Substitutions in a nanobody against a type I restriction enzyme R subunit

The nanobody covers a stretch of helix and the loop that follows it on the R subunit of a type I restriction enzyme from Fibrobacteraceae. This surface mixes aliphatic side chains with lysines and glutamines. Nothing here is measured at the bench: the structures and the effects on binding are all computed predictions.

Target sequence, possibly a single domain of the subunit: MTKLDEILTANNFSNHDLVEMLPVNLNHKMVQKARLGKKPVPKHTQDLILQALNKLLLQNAAEVEGKVAKQYKRVEVFGNDEVASA

Starting nanobody: EVQLVESGGGLVQPGGSLTLSCAASGSSVSSLVMAWYRQAPGKKRELVAGIFSSGGTFYMDSVKGRFTISRDNAKNSVYLQMNSLRAEDTAVYYCTAVDNDPPPGEPAQYWGQGTLVTVSS

Computed backbone of the complex, before any changes:
């Protein structure tokens, strides 16, 4: 289970909720592939998903009194790019 | 500790324009996620627009095309240019900053005191 999948599940966010934050740049398939984690997510897609996630968290915090709009860094969601090379 | 001071609110006619300013101290705006929220009397607080530390901007649908957020790193400030104002834009506007790695004992999110925007004939 990817960290992205854990975050979305814990916040009760759907793929649609995330896509609606950047609907020109993201689609359901991109989000689903990133949640499953079967293949590495390209850095550009990581950036798009990260932007969408952080925007969605800001929106969600407006709707829930007292909630802090946590903002994730790339490494917190997708890990370091210092994975040992083959 | 981050401090945020909003300014630029006031009374304006429908169709008019205002620029809100949010001056930050205690941290660089380039390292924070900066956003504007608003709250009308009797309504829930709502997100308006924001700018990520990367410089990427976003807008909620109700203001897209009418509002523009910008950042001036030299003045450590964020601006909300509001055009084509409508009565439903009347609210107290709050600047907020999110620091995902705050110093020990500091909160992750800071708020300004708010600035009132009234759009009325």
């Amino acid at each position: 289970m990817t960290k992205l999948d854990e975050i979305l599940t814990a916040n009760n966010f759907s793929n649609h909720d995330l896509v609606e934050m950047l609907p020109v740049n993201l689609n359901h398939k991109m989000v689903q592939k990133a949640r499953l984690g079967k293949k590495p997510v390209p850095k550009h897609t990581q950036d798009l998903i990260l932007q969408a996630l952080n925007k969605l968290l800001l929106q969600n915090a407006a709707e829930v009194e007292g909630k802090v709009a946590k903002q994730y860094k790339r490494v917190e969601v997708f890990g370091n790019d210092e994975v040992a090379s083959a | 500790e981050v401090q945020l001071v909003e300014s630029g609110g006031g009374l304006v006619q429908p169709g008019g324009s205002l620029t809100l300013s949010c001056a930050a101290s205690g941290s660089s705006v380039s390292s924070l996620v900066m956003a504007w929220y608003r709250q009308a009397p009797g309504k829930k607080r709502e997100l308006v627009a924001g700018i990520f530390s990367s410089g990427g901007t976003f807008y909620m649908d109700s203001v897209k095309g009418r509002f523009t957020i910008s950042r001036d790193n030299a003045k450590n400030s964020v601006y909300l240019q509001m055009n084509s104002l409508r009565a439903e834009d009347t609210a107290v506007y709050y600047c907020t900053a999110v620091d995902n790695d705050p110093p020990p004992g500091e909160p992750a999110q800071y708020w300004g005191q708010g600035t009132l925007v009234t759009v009325s004939s």

Numbering runs sequentially along each chain and follows no antibody scheme. On the target helix, Asn54, Lys55 and Leu58 meet the binder's CDR2 pair, Phe52 and Phe58. Framework residues Tyr37, Leu47 and Met60 extend this patch, with Tyr37 hydrogen bonding to the backbone of target Leu58. In the target loop, Ala69 and Gln71 meet Val33 of CDR1 and Val98, Asn100 and Gln109 of CDR3. Each mutant is built on and compared with the incumbent, the best design so far.

1. Phe58Asp ranks worse than the starting design. The binder's ring lies against target Lys55 and Leu58, and with aspartate there is no reliable model of the complex. An acid beside a lysine can look attractive, but the ring probably uses the lysine's hydrocarbon stem, which a short, charged side chain covers poorly.

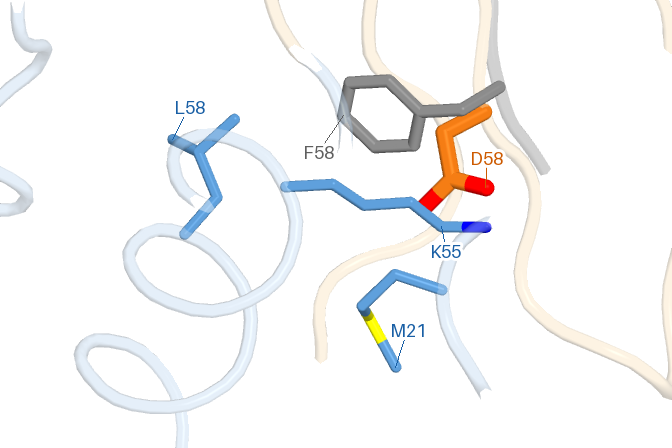
Phe58Asp laid onto the earlier pose, with the old side chain gray, the new one orange, and target Met21, Lys55 and Leu58 blue. Only one of the repeated predictions is pictured each time, with dashes for its possible hydrogen bonds; only those that persist from model to model count as bonds in the text.

2. Val33Leu with Phe52Trp ranks far worse. In the incumbent, Val33 touches target Gln71, and Phe52 rests on target Asn54 and Lys55. Both substitutions add bulk, so crowding is plausible, but the mutant cannot be placed with confidence and neither change can be singled out.

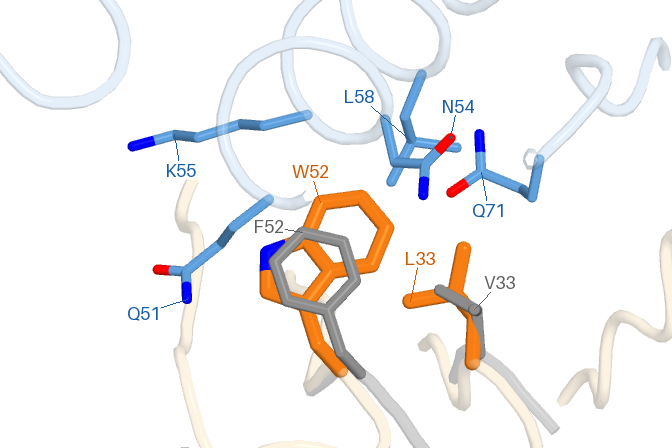
Val33Leu and Phe52Trp with target Gln51, Asn54, Lys55, Leu58 and Gln71.

3. Pairing Phe58Trp with Asn100Tyr also ranks far worse. Binder Asn100 lies against target Gln71 and hydrogen bonds to its backbone, a job that suits a compact amide. Tyrosine may forfeit that bond while tryptophan disturbs the helix contact, though no dependable pose is available to check either idea.

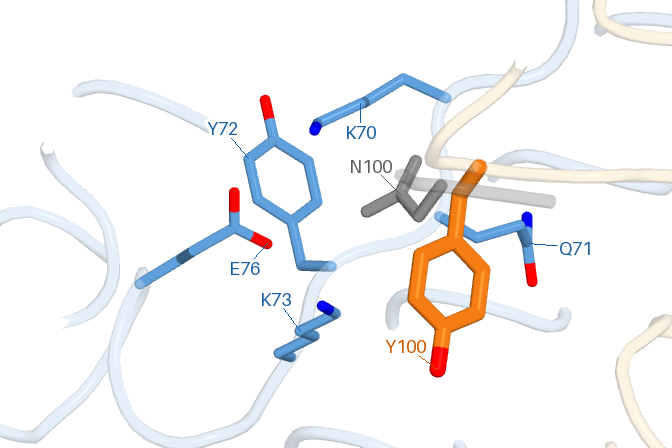
Asn100Tyr with target Lys70, Gln71, Tyr72, Lys73 and Glu76.

4. Val33Thr with Tyr59Thr ranks far better and becomes the incumbent. Binder Thr33, nearly valine's shape, keeps the packing against target Gln71 and adds a hydrogen bond to it. CDR2 position 59 only grazes target Lys55, before and after. Elsewhere, binder Arg45 gains a hydrogen bond to the backbone of target Ala61. The Thr33 hydroxyl is an appealing explanation, but the gain belongs to the pair.

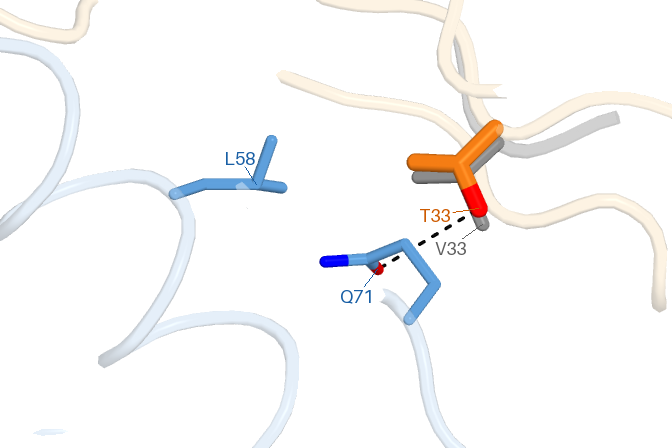
Val33Thr with target Leu58 and Gln71.

5. The Phe52Trp and Phe58Ile mutant ranks far worse than the new incumbent. Both rings covering target Asn54, Lys55 and Leu58 are replaced, one by a larger ring and the other by a branched aliphatic group. No convincing complex emerges, suggesting that hydrophobicity without the matching shape is insufficient here.

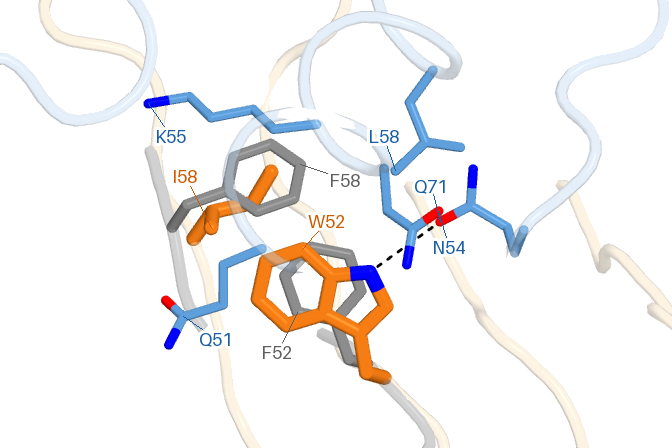
Phe52Trp and Phe58Ile with target Gln51, Asn54, Lys55, Leu58 and Gln71.

6. Thr33Gln together with Ala108Met ranks far worse, and its placement is uncertain. Glutamine can still hydrogen bond, but may be too long to meet target Gln71 as threonine does. Ala108, in CDR3, only brushes target Val68, and methionine's added bulk there could also contribute.

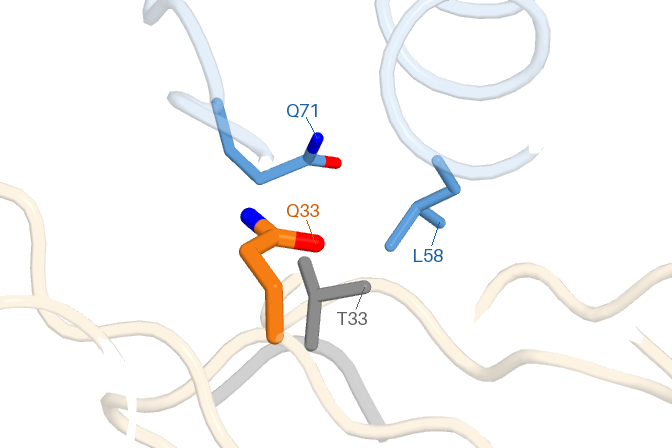
Thr33Gln with target Leu58 and Gln71.

7. Thr59Glu ranks about the same, so the incumbent keeps threonine. A marginal contact with target Lys55 gives way to no persistent contact at all. The acid finds no lasting salt bridge, consistent with a position at the fringe of the interface.

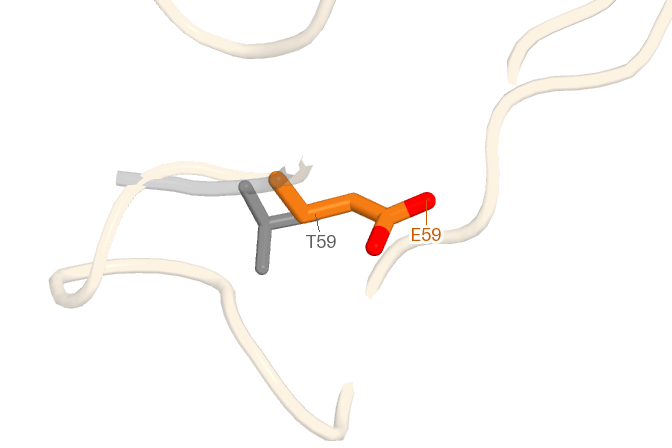
Thr59Glu, with no target residue close enough to be drawn.

8. With Phe52Trp and Ala108Lys, the design ranks worse. Tryptophan retains the contacts with target Asn54 and Lys55, reaches target Gln51 and hydrogen bonds to target Gln71. The new lysine, however, sits near target Lys70. Repulsion may outweigh the added contacts, or tryptophan may carry its own cost, since every mutant containing Trp52 has lost ground.

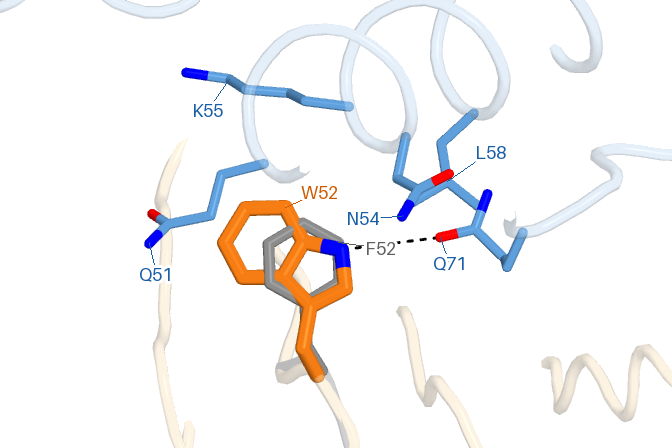
Phe52Trp with target Gln51, Asn54, Lys55, Leu58 and Gln71.

9. Phe58Tyr alone ranks far worse. Only a hydroxyl is added to the ring lying on target Lys55 and Leu58, yet the complex is no longer modelled reliably. The site may lack room for that group, or a partner to repay its loss of water.

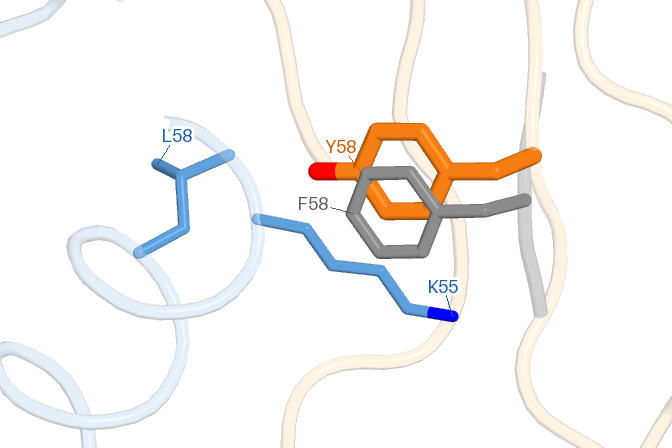
Phe58Tyr with target Lys55 and Leu58.

10. Combining Asn100Ile and Gln109Ile ranks worse. The two binder amides hydrogen bond to the target backbone at Gln71 and Ala69, respectively. The isoleucines still touch those residues, and Ile100 reaches target Lys73, but both bonds disappear. Binder Arg45 also trades its bond to target Ala61 for a salt bridge with target Glu65. The new contacts apparently fail to repay the losses.

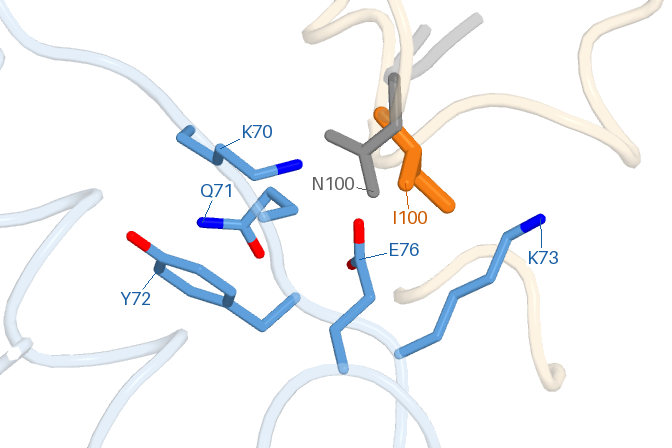
Asn100Ile with target Lys70, Gln71, Tyr72, Lys73 and Glu76.

11. Thr33Leu by itself ranks far worse. Leucine contacts target Leu58 and Gln71 but cannot supply threonine's hydrogen bond. Binder Ser53 picks up bonds to that glutamine, while binder Val98 loses contact with it and Arg45 releases target Ala61. A small polar residue seems to fit here, whereas a longer one rearranges its neighbours.

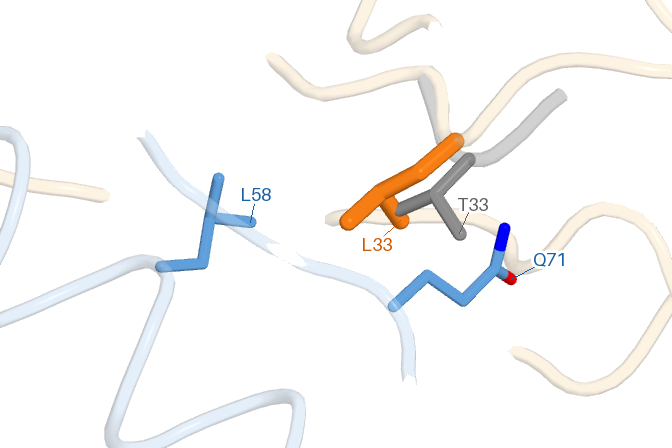
Thr33Leu with target Leu58 and Gln71.

12. The reversion Thr59Tyr, combined with Ala108Arg, ranks far worse. Tyrosine, like threonine, scarcely reaches target Lys55. Arginine lies against target Val68 and Lys70, bringing positive charges together as Lys108 does. Repulsion is again a reasonable suspect, although restoring tyrosine may also undo part of the earlier gain.

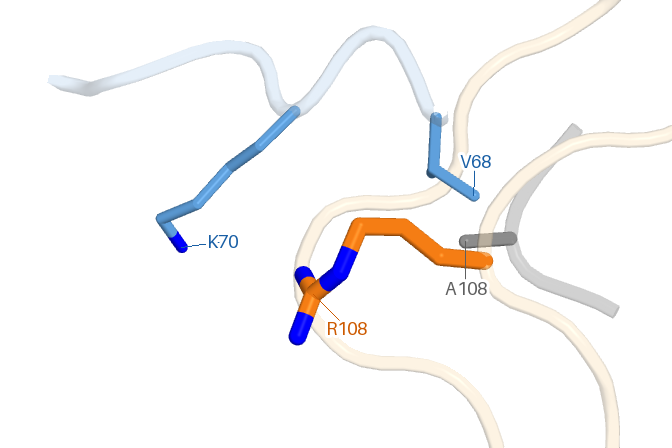
Ala108Arg with target Val68 and Lys70.

13. Pro103Gly with Pro104Gly ranks better, and both are carried forward. Neither CDR3 position holds a stable target contact, as proline or as glycine. Nearby, binder Pro107 now meets target Lys70 and binder Gln109 meets target Val68, while the Arg45 bond to target Ala61 is lost. A freer backbone may let CDR3 settle against the target loop.

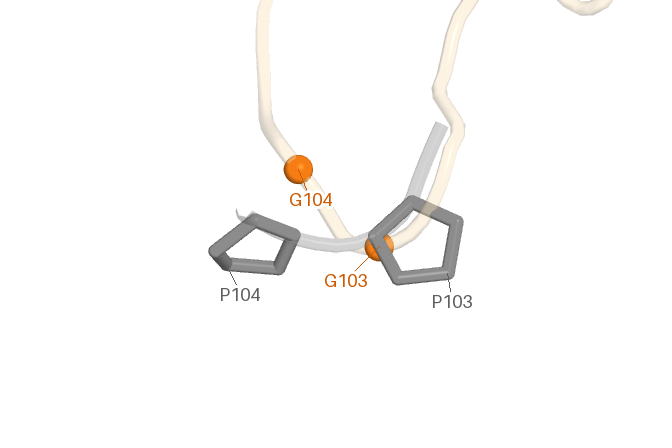
Pro103Gly and Pro104Gly, with no target residue near enough to be drawn.

14. On its own, Phe58Trp ranks worse. The indole covers target Lys55 and Leu58, as phenylalanine does, but binder Thr33 loses the contact it makes with Leu58 in this incumbent. The larger ring gains no new partner and may shift the adjacent packing.

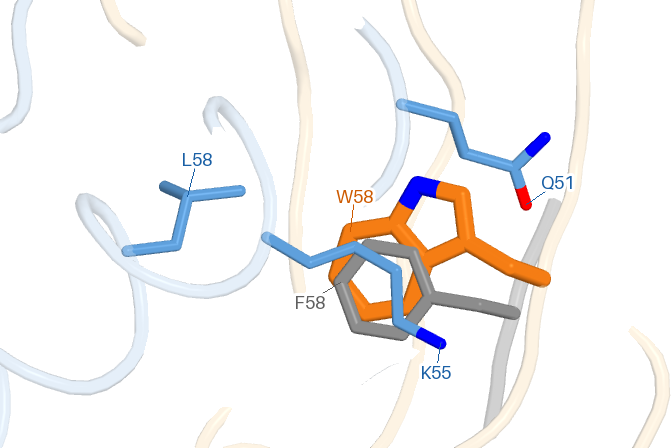
Phe58Trp with target Gln51, Lys55 and Leu58.

15. Gln109Met ranks better and joins the incumbent. The binder gives up its hydrogen bond to the backbone of target Ala69, keeps touching target Val68 and gains target Ala61. A flexible, unbranched, nonpolar side chain probably suits this small hydrophobic patch between helix and loop well enough to offset the lost bond.

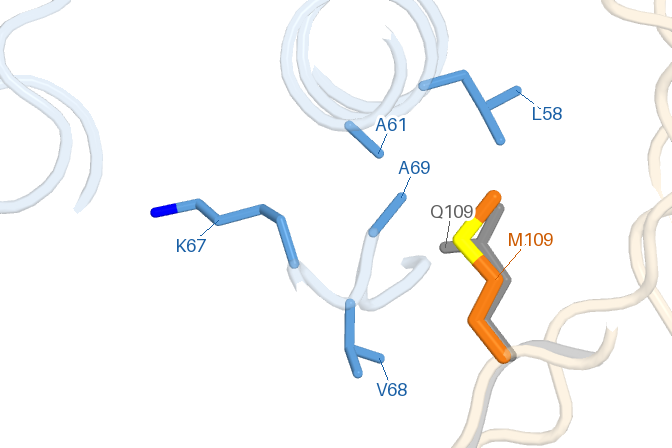
Gln109Met with target Leu58, Ala61, Lys67, Val68 and Ala69.

16. Phe58Gln plus Met109Ile ranks far worse. Glutamine touches target Lys55 and hydrogen bonds to its backbone, but abandons target Leu58. Isoleucine contacts target Ala69 in place of Ala61 and Val68. Although binder Phe52 gains contact with target Lys55, lost hydrophobic coverage at either substituted site could explain the drop.

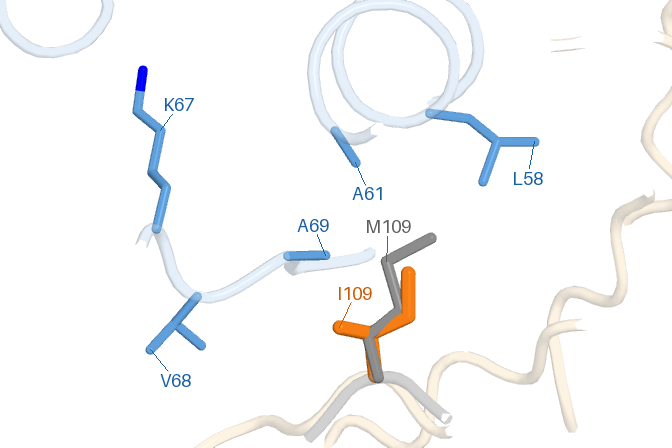
Met109Ile with target Leu58, Ala61, Lys67, Val68 and Ala69.

The best design overall carries Val33Thr, Tyr59Thr, Pro103Gly, Pro104Gly and Gln109Met. It ranks far better than the start, and its interface is predicted with confidence.

Final nanobody: EVQLVESGGGLVQPGGSLTLSCAASGSSVSSLTMAWYRQAPGKKRELVAGIFSSGGTFTMDSVKGRFTISRDNAKNSVYLQMNSLRAEDTAVYYCTAVDNDPGGGEPAMYWGQGTLVTVSS

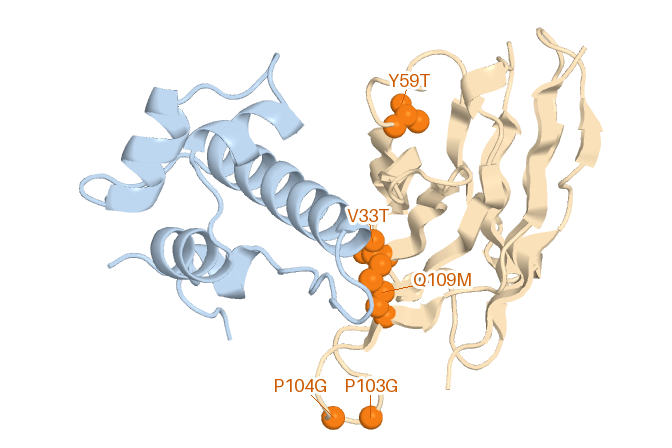
The whole final complex, with the target pale blue, the binder pale orange and side chains that differ from the start as orange spheres.

Against the target helix, the predictions favor phenylalanine at binder position 58, covering target Lys55 and Leu58; aspartate, tyrosine and tryptophan each rank below it. Binder Tyr37, Leu47, Phe52 and Met60 complete this patch, though the framework contacts are untested and Phe52 is never varied alone.

Against the target loop, they favor a small side chain at binder position 33, with threonine preferred to leucine. In the final model it lies against target Leu58 and Gln71 without the earlier hydrogen bond, so size may matter as much as polarity. The favored CDR3 keeps Val98 on target Ala69 and Gln71, keeps Asn100 bonded to the target backbone, has glycines at 103 and 104, and uses Met109 to span target Ala61 and Val68.

The predictions argue against extra bulk at binder positions 33 and 58 and, from paired substitutions only, against tryptophan at 52 and positive charge at 108, beside target Lys70. On this surface, closely fitting side chains are expected to help binding more than simply adding contacts.